A tyrosine on a β-strand, with both its ring and its backbone within a binder's reach, marked this site on a DUF2922 domain-containing protein from Selenomonas. Beside it ran a helix rich in charged residues.

Target sequence: MMKVYLIIIFWLANNRTMTISIPCPREDLTRREVEAAAYKMMKNKVLLSENGVPATGYKHAFLRTIDETLLP

Starting antibody Fv: VH: QVQLVQSGAEVKKPGASVKLSCKASGYDFTDFYLHWVRQAPGQSLEWLGWIDPSSGETQYSQKFQDRVTITRDTSARTSYMELSSLRSGDTAVYFCARLLDGFTESPLEYWGKGTLVTVSS VL: DIQMTQSPDSLAVSLGERATINCKSSQSLYDELWEDNFLAWYQQKPGQPPKVLIYWDNKRASGVPDRFSASGSGTDFTLTISSLQAADVAVYYCHQFLQYPLTFGQGTKVEIK

A model of the two together, with the target as the first chain:
Amino acid sequence: MMKVYLIIIFWLANNRTMTISIPCPREDLTRREVEAAAYKMMKNKVLLSENGVPATGYKHAFLRTIDETLLP
Amino acid sequence: QVQLVQSGAEVKKPGASVKLSCKASGYDFTDFYLHWVRQAPGQSLEWLGWIDPSSGETQYSQKFQDRVTITRDTSARTSYMELSSLRSGDTAVYFCARLLDGFTESPLEYWGKGTLVTVSS
Amino acid sequence: DIQMTQSPDSLAVSLGERATINCKSSQSLYDELWEDNFLAWYQQKPGQPPKVLIYWDNKRASGVPDRFSASGSGTDFTLTISSLQAADVAVYYCHQFLQYPLTFGQGTKVEIK
Repeated sequence: MMKVYLIIIFWLANNRTMTISIPCPREDLTRREVEAAAYKMMKNKVLLSENGVPATGYKHAFLRTIDETLLP
Repeated sequence: QVQLVQSGAEVKKPGASVKLSCKASGYDFTDFYLHWVRQAPGQSLEWLGWIDPSSGETQYSQKFQDRVTITRDTSARTSYMELSSLRSGDTAVYFCARLLDGFTESPLEYWGKGTLVTVSS
Repeated sequence: DIQMTQSPDSLAVSLGERATINCKSSQSLYDELWEDNFLAWYQQKPGQPPKVLIYWDNKRASGVPDRFSASGSGTDFTLTISSLQAADVAVYYCHQFLQYPLTFGQGTKVEIK
């Protein structure tokens, strides 16, 4: 079974990162649309790490595909 | 600290080529696009193109696309810009610059000091 | 291509007085997805690279004093220096980063009167 995730990586302080994983992204998503969504998340200051540290910048985004096959 | 260290000044004759370098430090070289921008004496800034150091993908200004080549060496954390078929109008300071952040459409925050290229007969 | 036109080409202002620089783009710089304008202002002193001052919705870059502010939307933008200081003598450029080729205004030289 194939699952697709949109992975968005944000910077934290001291070159650390945090990851947002969004399942089942729209198939026709563009880089510009993803970056716009990330920009608005940053602008609204709604991103906090596990330790409550806010994201300070956008790093990049990519699609992750996971293909899992059940053994017979 | 983010630094972009550019190669030294060049003097060239019309028709020659020049290859300039821009060495990055203080960040992961492949995380941010690098742009090349020039400024003729007493004039405004003129964009030449960018490179994504992770993939090597480039985009060039249509004005220069027949003459400009931007490359990188990831192990050396260095981008190169080559401009061929030089003419006197190519006399300028050539800057490399990194985007503010990972957004591909973003201001240019970190600049090298520039490399003067003089084209004279 | 998006043309960026600044006015005036040069400006002489007394110390402590307000300096105002205008920039007009040939196309709107507002993007509905981002809900912001793809515009930045740069300061450049002789022999130095440009330094970004303000970008997007009047966001000052790190270390830029609050006497620098920006306003405008769409095609008309303004940079204001509320109380000019000697250190502000420079050439100022507006810059659009909405579409390629990236373009800059022709520059405005600010001097002390």

Every structure and every gain, loss or tie described here was computed, not measured. Binder residues carry H: for the heavy chain or L: for the light chain and are numbered sequentially along each; target residues have no prefix.

At the start, CDR-H3 reached from Tyr58 on the strand to Arg32, Glu35 and Tyr39 on the helix. CDR-L1 lay along that helix, and CDR-H1 met Trp11 and Lys59.

## Step 1: H:F103L

Making H:F103L in CDR-H3 raised predicted binding. The phenylalanine had rested against Glu35, Ala38, Tyr39 and Tyr58, and leucine kept all but Ala38. H:Asp101 gained packing against Tyr58 and a hydrogen bond to its backbone, while L:Leu33 reached Ala36. A smaller hydrophobic side chain may have let the loops settle closer. The substitution was kept.

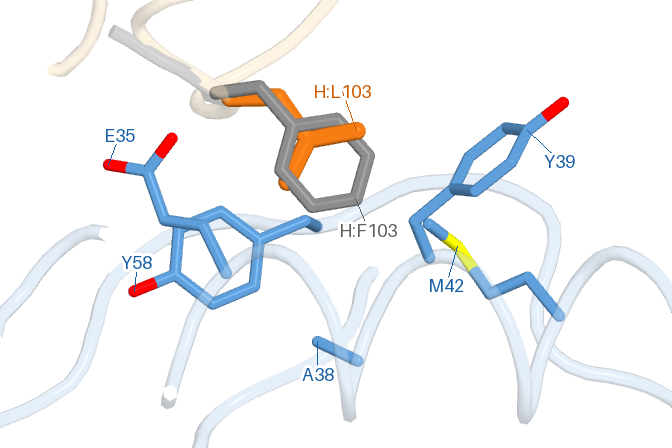
H:F103L is shown with the old side chain gray, the new one orange, and target residues Glu35, Ala38, Tyr39, Met42 and Tyr58 blue. Only one of the repeated predictions is pictured each time, with dashes for its possible hydrogen bonds; only those that persist from model to model count as bonds in the text.

## Step 2: H:S54K

The computed verdict on H:S54K in CDR-H2 was essentially unchanged binding. Serine had made no lasting contact, whereas lysine formed a hydrogen bond to His60. That bond perhaps only repaid the cost of ordering a flexible side chain. Serine stayed.

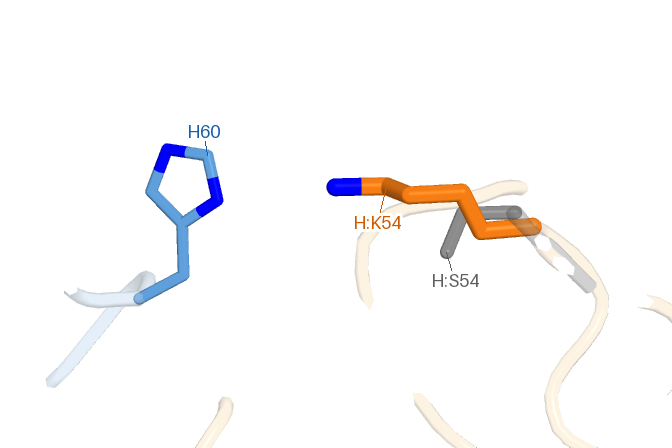
H:S54K is shown beside target His60.

## Step 3: H:T104S, L:L33V and L:E35V

Under H:T104S in CDR-H3 with L:L33V and L:E35V in CDR-L1, the predicted interface became far weaker. H:Thr104 had packed against and hydrogen-bonded to Glu35. L:Leu33 had touched Arg32, Glu33 and Ala36, and L:Glu35 had formed a salt bridge with Lys40. The variant could not be placed reliably on the target, so its contacts were unknown and no single substitution could be blamed. All were dropped.

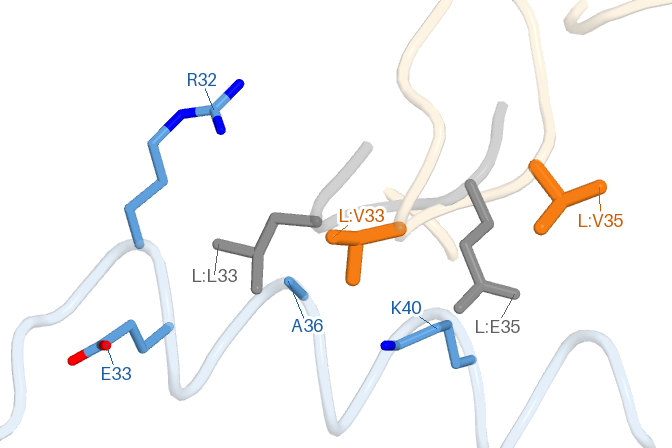
L:L33V and L:E35V are overlaid on the earlier design's pose, near target Arg32, Glu33, Ala36 and Lys40.

## Step 4: H:L103W, L:W34K and L:D36I

Against this target, H:L103W, L:W34K and L:D36I were together predicted to be strongly unfavorable. They enlarged the leucine beside Tyr58, removed a CDR-L1 ring covering Glu35, Ala36 and Tyr39, and took away a carboxylate bonded to Tyr39 and Lys43. Any of these could have hurt, but no dependable binding geometry emerged to show which. The set was discarded.

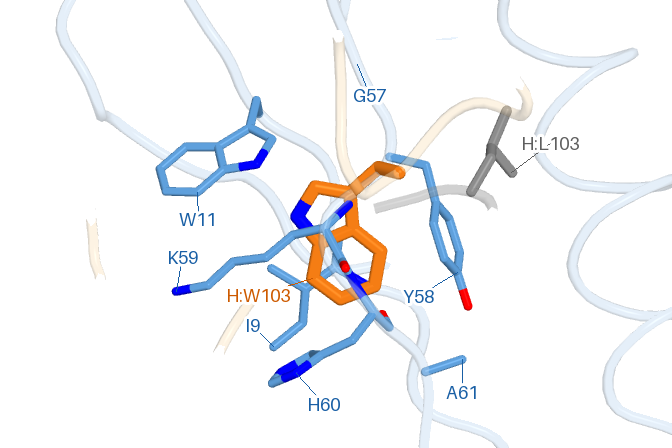
H:L103W is overlaid on the earlier design's pose, with target residues including Trp11, Tyr58, Lys59 and His60.

## Step 5: H:G102E

The H:G102E variant, set against the best design so far, was a far weaker predicted binder. This CDR-H3 glycine had hydrogen-bonded to Tyr58, backbone to backbone, and with glutamate the complex had no reliable arrangement. Added bulk and charge plausibly disturbed that close approach. Glycine was retained.

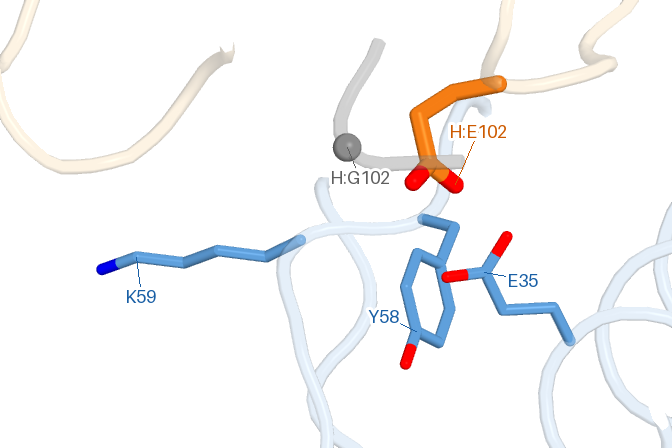
H:G102E is overlaid on the earlier design's pose, near target Glu35, Tyr58 and Lys59.

## Step 6: H:L99G

With H:L99G at the base of CDR-H3, predicted binding went up. Neither residue touched the target consistently. Elsewhere, H:Glu57 gained a salt bridge with Arg31, and L:Trp34 reached Arg32. Some CDR-H3 packing against the helix was lost, however, and H:Glu105 came near the like charge of Glu35. These mixed changes did not clearly explain the gain, which may have come from reshaping the loop. The substitution was carried forward.

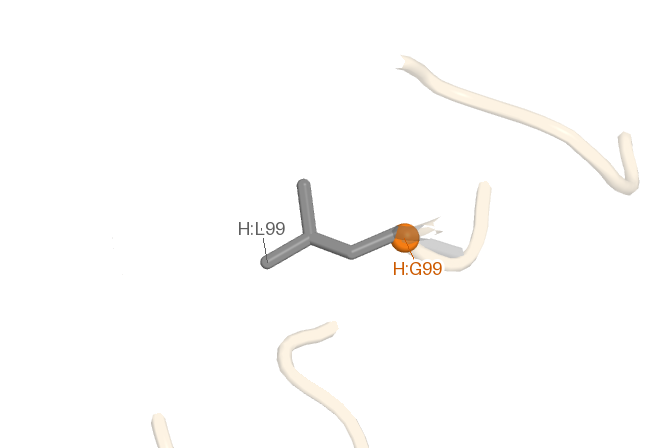
H:L99G is shown with no target residue close enough to draw.

## Step 7: H:D31E

The verdict on H:D31E in CDR-H1 was about the same predicted binding. Aspartate had lain against Trp11 and Lys59, forming a salt bridge with the latter. The longer glutamate still touched Lys59 but exchanged the bridge and the Trp11 contact for a hydrogen bond to His60, apparently an even trade. Aspartate stayed.

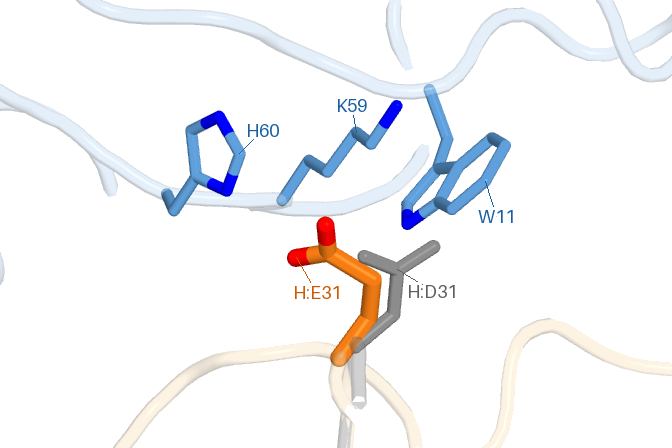
H:D31E is shown with target Trp11, Lys59 and His60.

## Step 8: H:S54K, H:E105Q and L:L102W

Under H:S54K, H:E105Q and L:L102W, the modelled interface became stronger. In CDR-H3, glutamine removed the negative charge near Glu35 and hydrogen-bonded to Arg32. H:Lys54 leaned on His60, while neither leucine nor tryptophan at L:102, in CDR-L3, held a target contact. Relief of repulsion was a plausible cause, especially as H:S54K alone had been neutral earlier, but H:E105Q was never isolated. All three were kept.

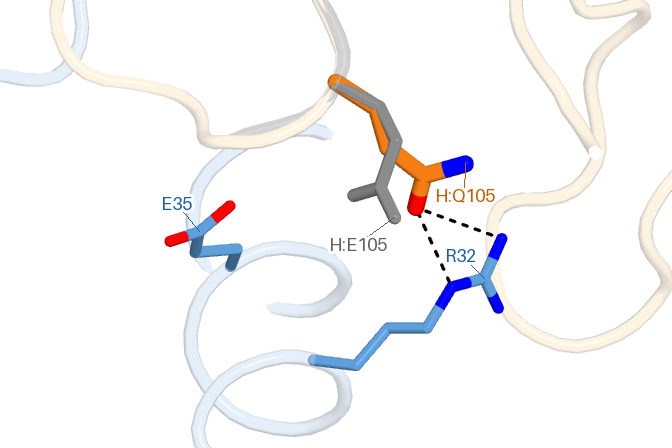
H:E105Q is shown with target Arg32 and Glu35.

## Step 9: L:W34Y

L:W34Y had no appreciable predicted effect on binding. Tyrosine covered Arg32, Glu35, Ala36 and Tyr39 as tryptophan had, although neighboring L:Leu33 lost touch with Glu33 and Ala36. Either aromatic ring seemed to suit this face of the helix. Tryptophan remained.

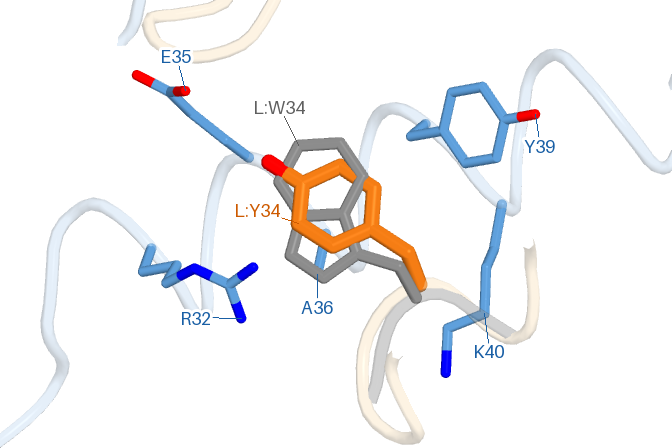
L:W34Y is shown with target Arg32, Glu35, Ala36, Tyr39 and Lys40.

## Step 10: H:D31Y, L:L33W and L:D36Y

The variant with H:D31Y, L:L33W and L:D36Y was predicted to bind far more weakly than the best design so far. H:Tyr31 traded Trp11 for His60, and L:Trp33 kept its packing but lost the backbone hydrogen bond to Lys40. L:Tyr36 merely touched Lys43, where aspartate had made a salt bridge and also hydrogen-bonded to Tyr39. These polar losses probably outweighed new heavy-chain bonds to Arg31 and Tyr39, though each substitution's share was unknown. None was kept.

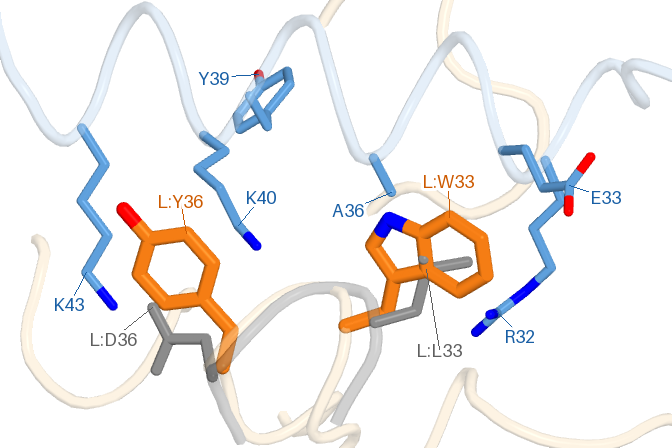
L:L33W and L:D36Y are shown with target residues including Glu33, Ala36, Tyr39, Lys40 and Lys43.

## Step 11: H:G102S

Making H:G102S lowered predicted binding. Serine preserved the backbone bond to Tyr58, added hydrogen bonds to the backbones of Tyr58 and Lys59, and touched both residues and Trp11. The contacts therefore did not explain the loss; the loop may have needed a conformation that glycine adopts more easily. Serine was rejected.

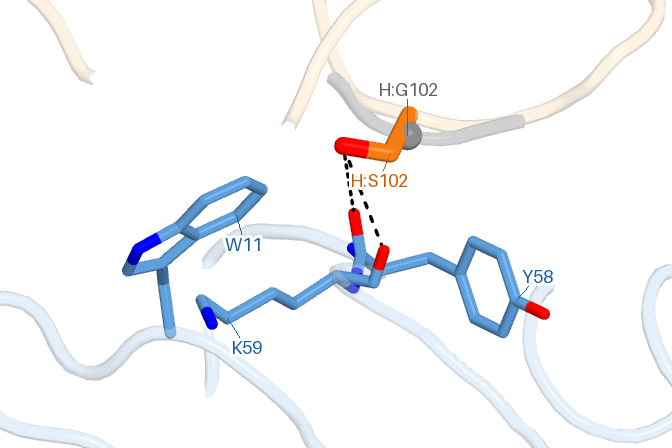
H:G102S is shown with target Trp11, Tyr58 and Lys59.

## Step 12: H:G102W

The computed verdict on H:G102W was greatly reduced binding. The backbone bond to Tyr58 survived, and the indole lay against Tyr58, Lys59 and His60. Extra contact again brought no benefit, possibly because housing a side chain strained the loop. Glycine stayed.

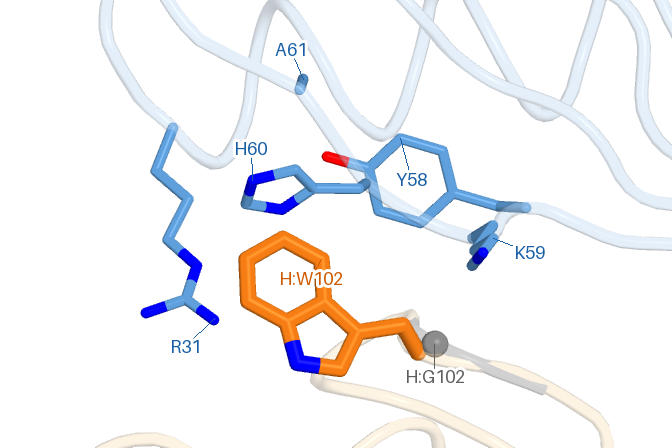
H:G102W is shown with target Arg31, Tyr58, Lys59, His60 and Ala61.

## Step 13: H:E57D

Under H:E57D in CDR-H2, the predicted interface became neither stronger nor weaker. The shorter acid lost its salt bridge with Arg31, but H:Asp52 formed one instead, and H:Tyr33 hydrogen-bonded to the same arginine. These neighbors appeared to compensate. Glutamate was retained.

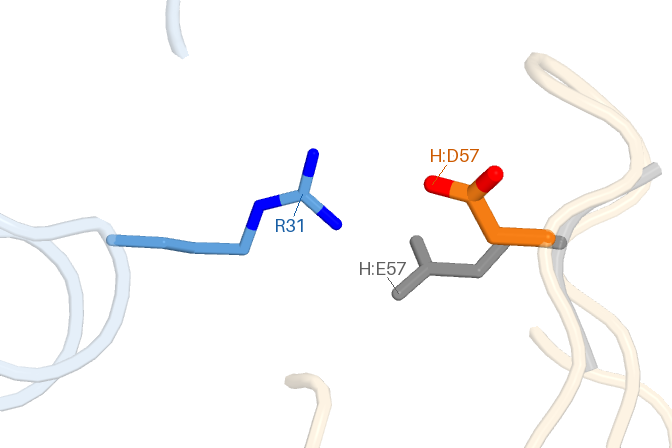
H:E57D is shown beside target Arg31.

## Step 14: L:L33V

On its own, L:L33V was predicted to be about neutral. Valine kept the backbone hydrogen bond to Lys40 but no longer reached Glu33 or Ala36, and L:Glu35 lost its salt bridge with Lys40. Those contacts seemed dispensable here, suggesting that this substitution alone had not caused the drop in step 3. Leucine remained.

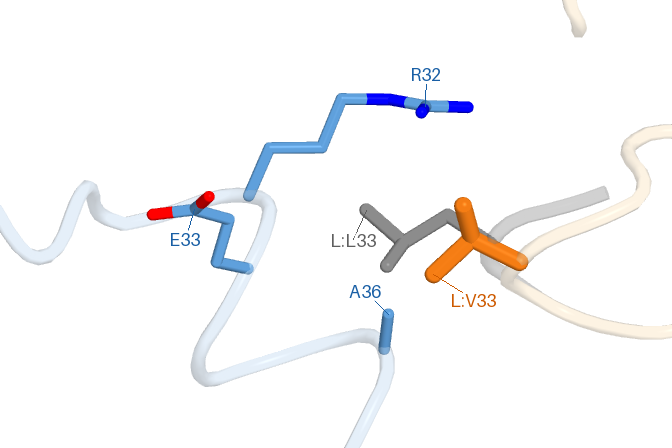
L:L33V is shown with target Arg32, Glu33 and Ala36.

## Step 15: H:G102K

The H:G102K variant was a weaker predicted binder than the best design so far. Lysine held the backbone bond and lay along Tyr58 and Lys59, but H:Asp31 lost contact with Lys59, as did H:Lys54 with His60. Since acidic, small, aromatic and basic replacements had all fared worse, losing glycine's compactness or flexibility was a likelier cause than charge. Lysine was dropped.

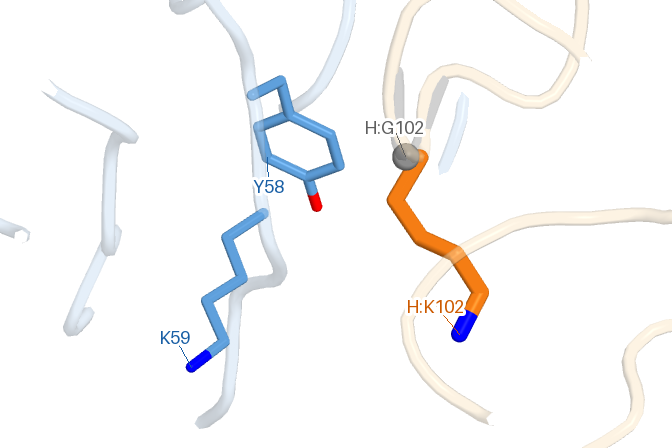
H:G102K is shown with target Tyr58 and Lys59.

## Step 16: H:K54T, H:L103V and L:F38Y

When H:K54T, H:L103V and L:F38Y were made together, predicted binding fell sharply. Threonine gave up His60, valine still met Glu35 and Tyr58, and either ring at L:38 in CDR-L1 only grazed Arg32. Elsewhere, H:Asp101 parted from Gly57 and L:Trp34 from Arg32, while H:Tyr33 bonded to Arg31. These modest shifts did not account for so large a fall. The set was discarded.

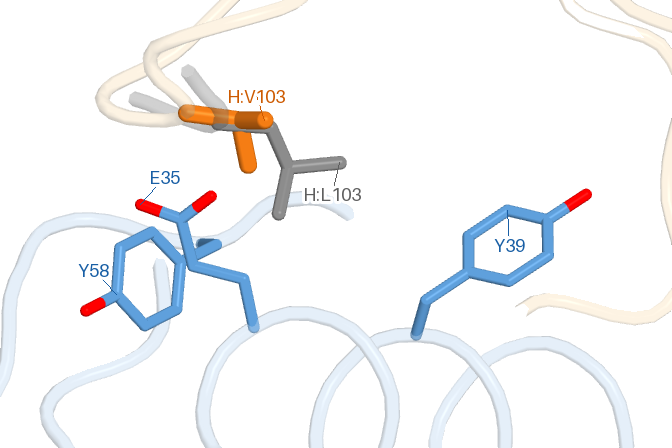
H:L103V is shown with target Glu35, Tyr39 and Tyr58.

## Step 17: H:L103E

The verdict on H:L103E was reduced predicted binding. Leucine had spanned Glu35 and Tyr58, whereas glutamate touched only Glu35. Losing the tyrosine contact and placing one acid beside another probably both counted against it. Leucine stayed.

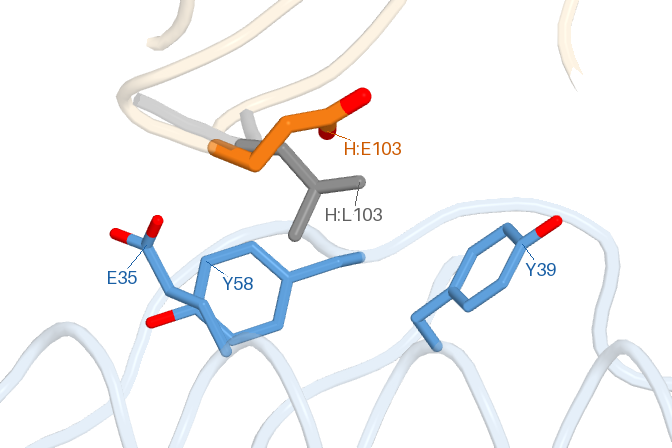
H:L103E is shown with target Glu35, Tyr39 and Tyr58.

## The resulting design

The best design overall came from step 8 and carried H:S54K, H:L99G, H:F103L, H:E105Q and L:L102W. It was predicted to bind far better than the starting Fv, with a confidently modelled interface.

Final sequence: VH: QVQLVQSGAEVKKPGASVKLSCKASGYDFTDFYLHWVRQAPGQSLEWLGWIDPKSGETQYSQKFQDRVTITRDTSARTSYMELSSLRSGDTAVYFCARGLDGLTQSPLEYWGKGTLVTVSS VL: DIQMTQSPDSLAVSLGERATINCKSSQSLYDELWEDNFLAWYQQKPGQPPKVLIYWDNKRASGVPDRFSASGSGTDFTLTISSLQAADVAVYYCHQFLQYPWTFGQGTKVEIK

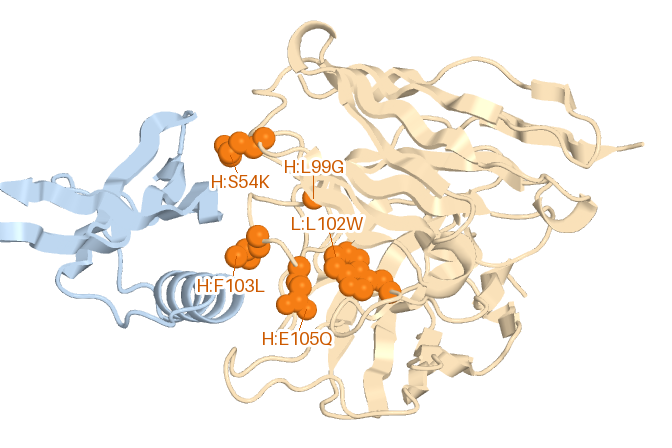
The whole final complex is shown with the target pale blue, the binder pale orange and the side chains that differ from the start as orange spheres.

The predictions favored a CDR-H3 fitted closely against Tyr58, with H:Asp101 and H:Gly102 bonding to its backbone and a medium-sized hydrophobic residue, H:Leu103, alongside. Glycine also beat leucine at H:99, apparently indirectly. On the helix, the favored design placed uncharged polar H:Thr104 and H:Gln105 at Glu35 and Arg32, an aromatic ring at L:34 over Ala36 and Tyr39, and acids at L:31 and L:36 facing Arg32 and Lys43. None of those polar and acidic choices on the helix was tested alone.

Conservative substitutions at H:31, H:57, L:33 and L:34 were tolerated without gain. The predictions argued against any side chain at H:102 and against an acid at H:103. Less directly, they also disfavored replacing the CDR-L1 acids at L:35 and L:36 with hydrophobic or aromatic residues, which was tried only in combinations.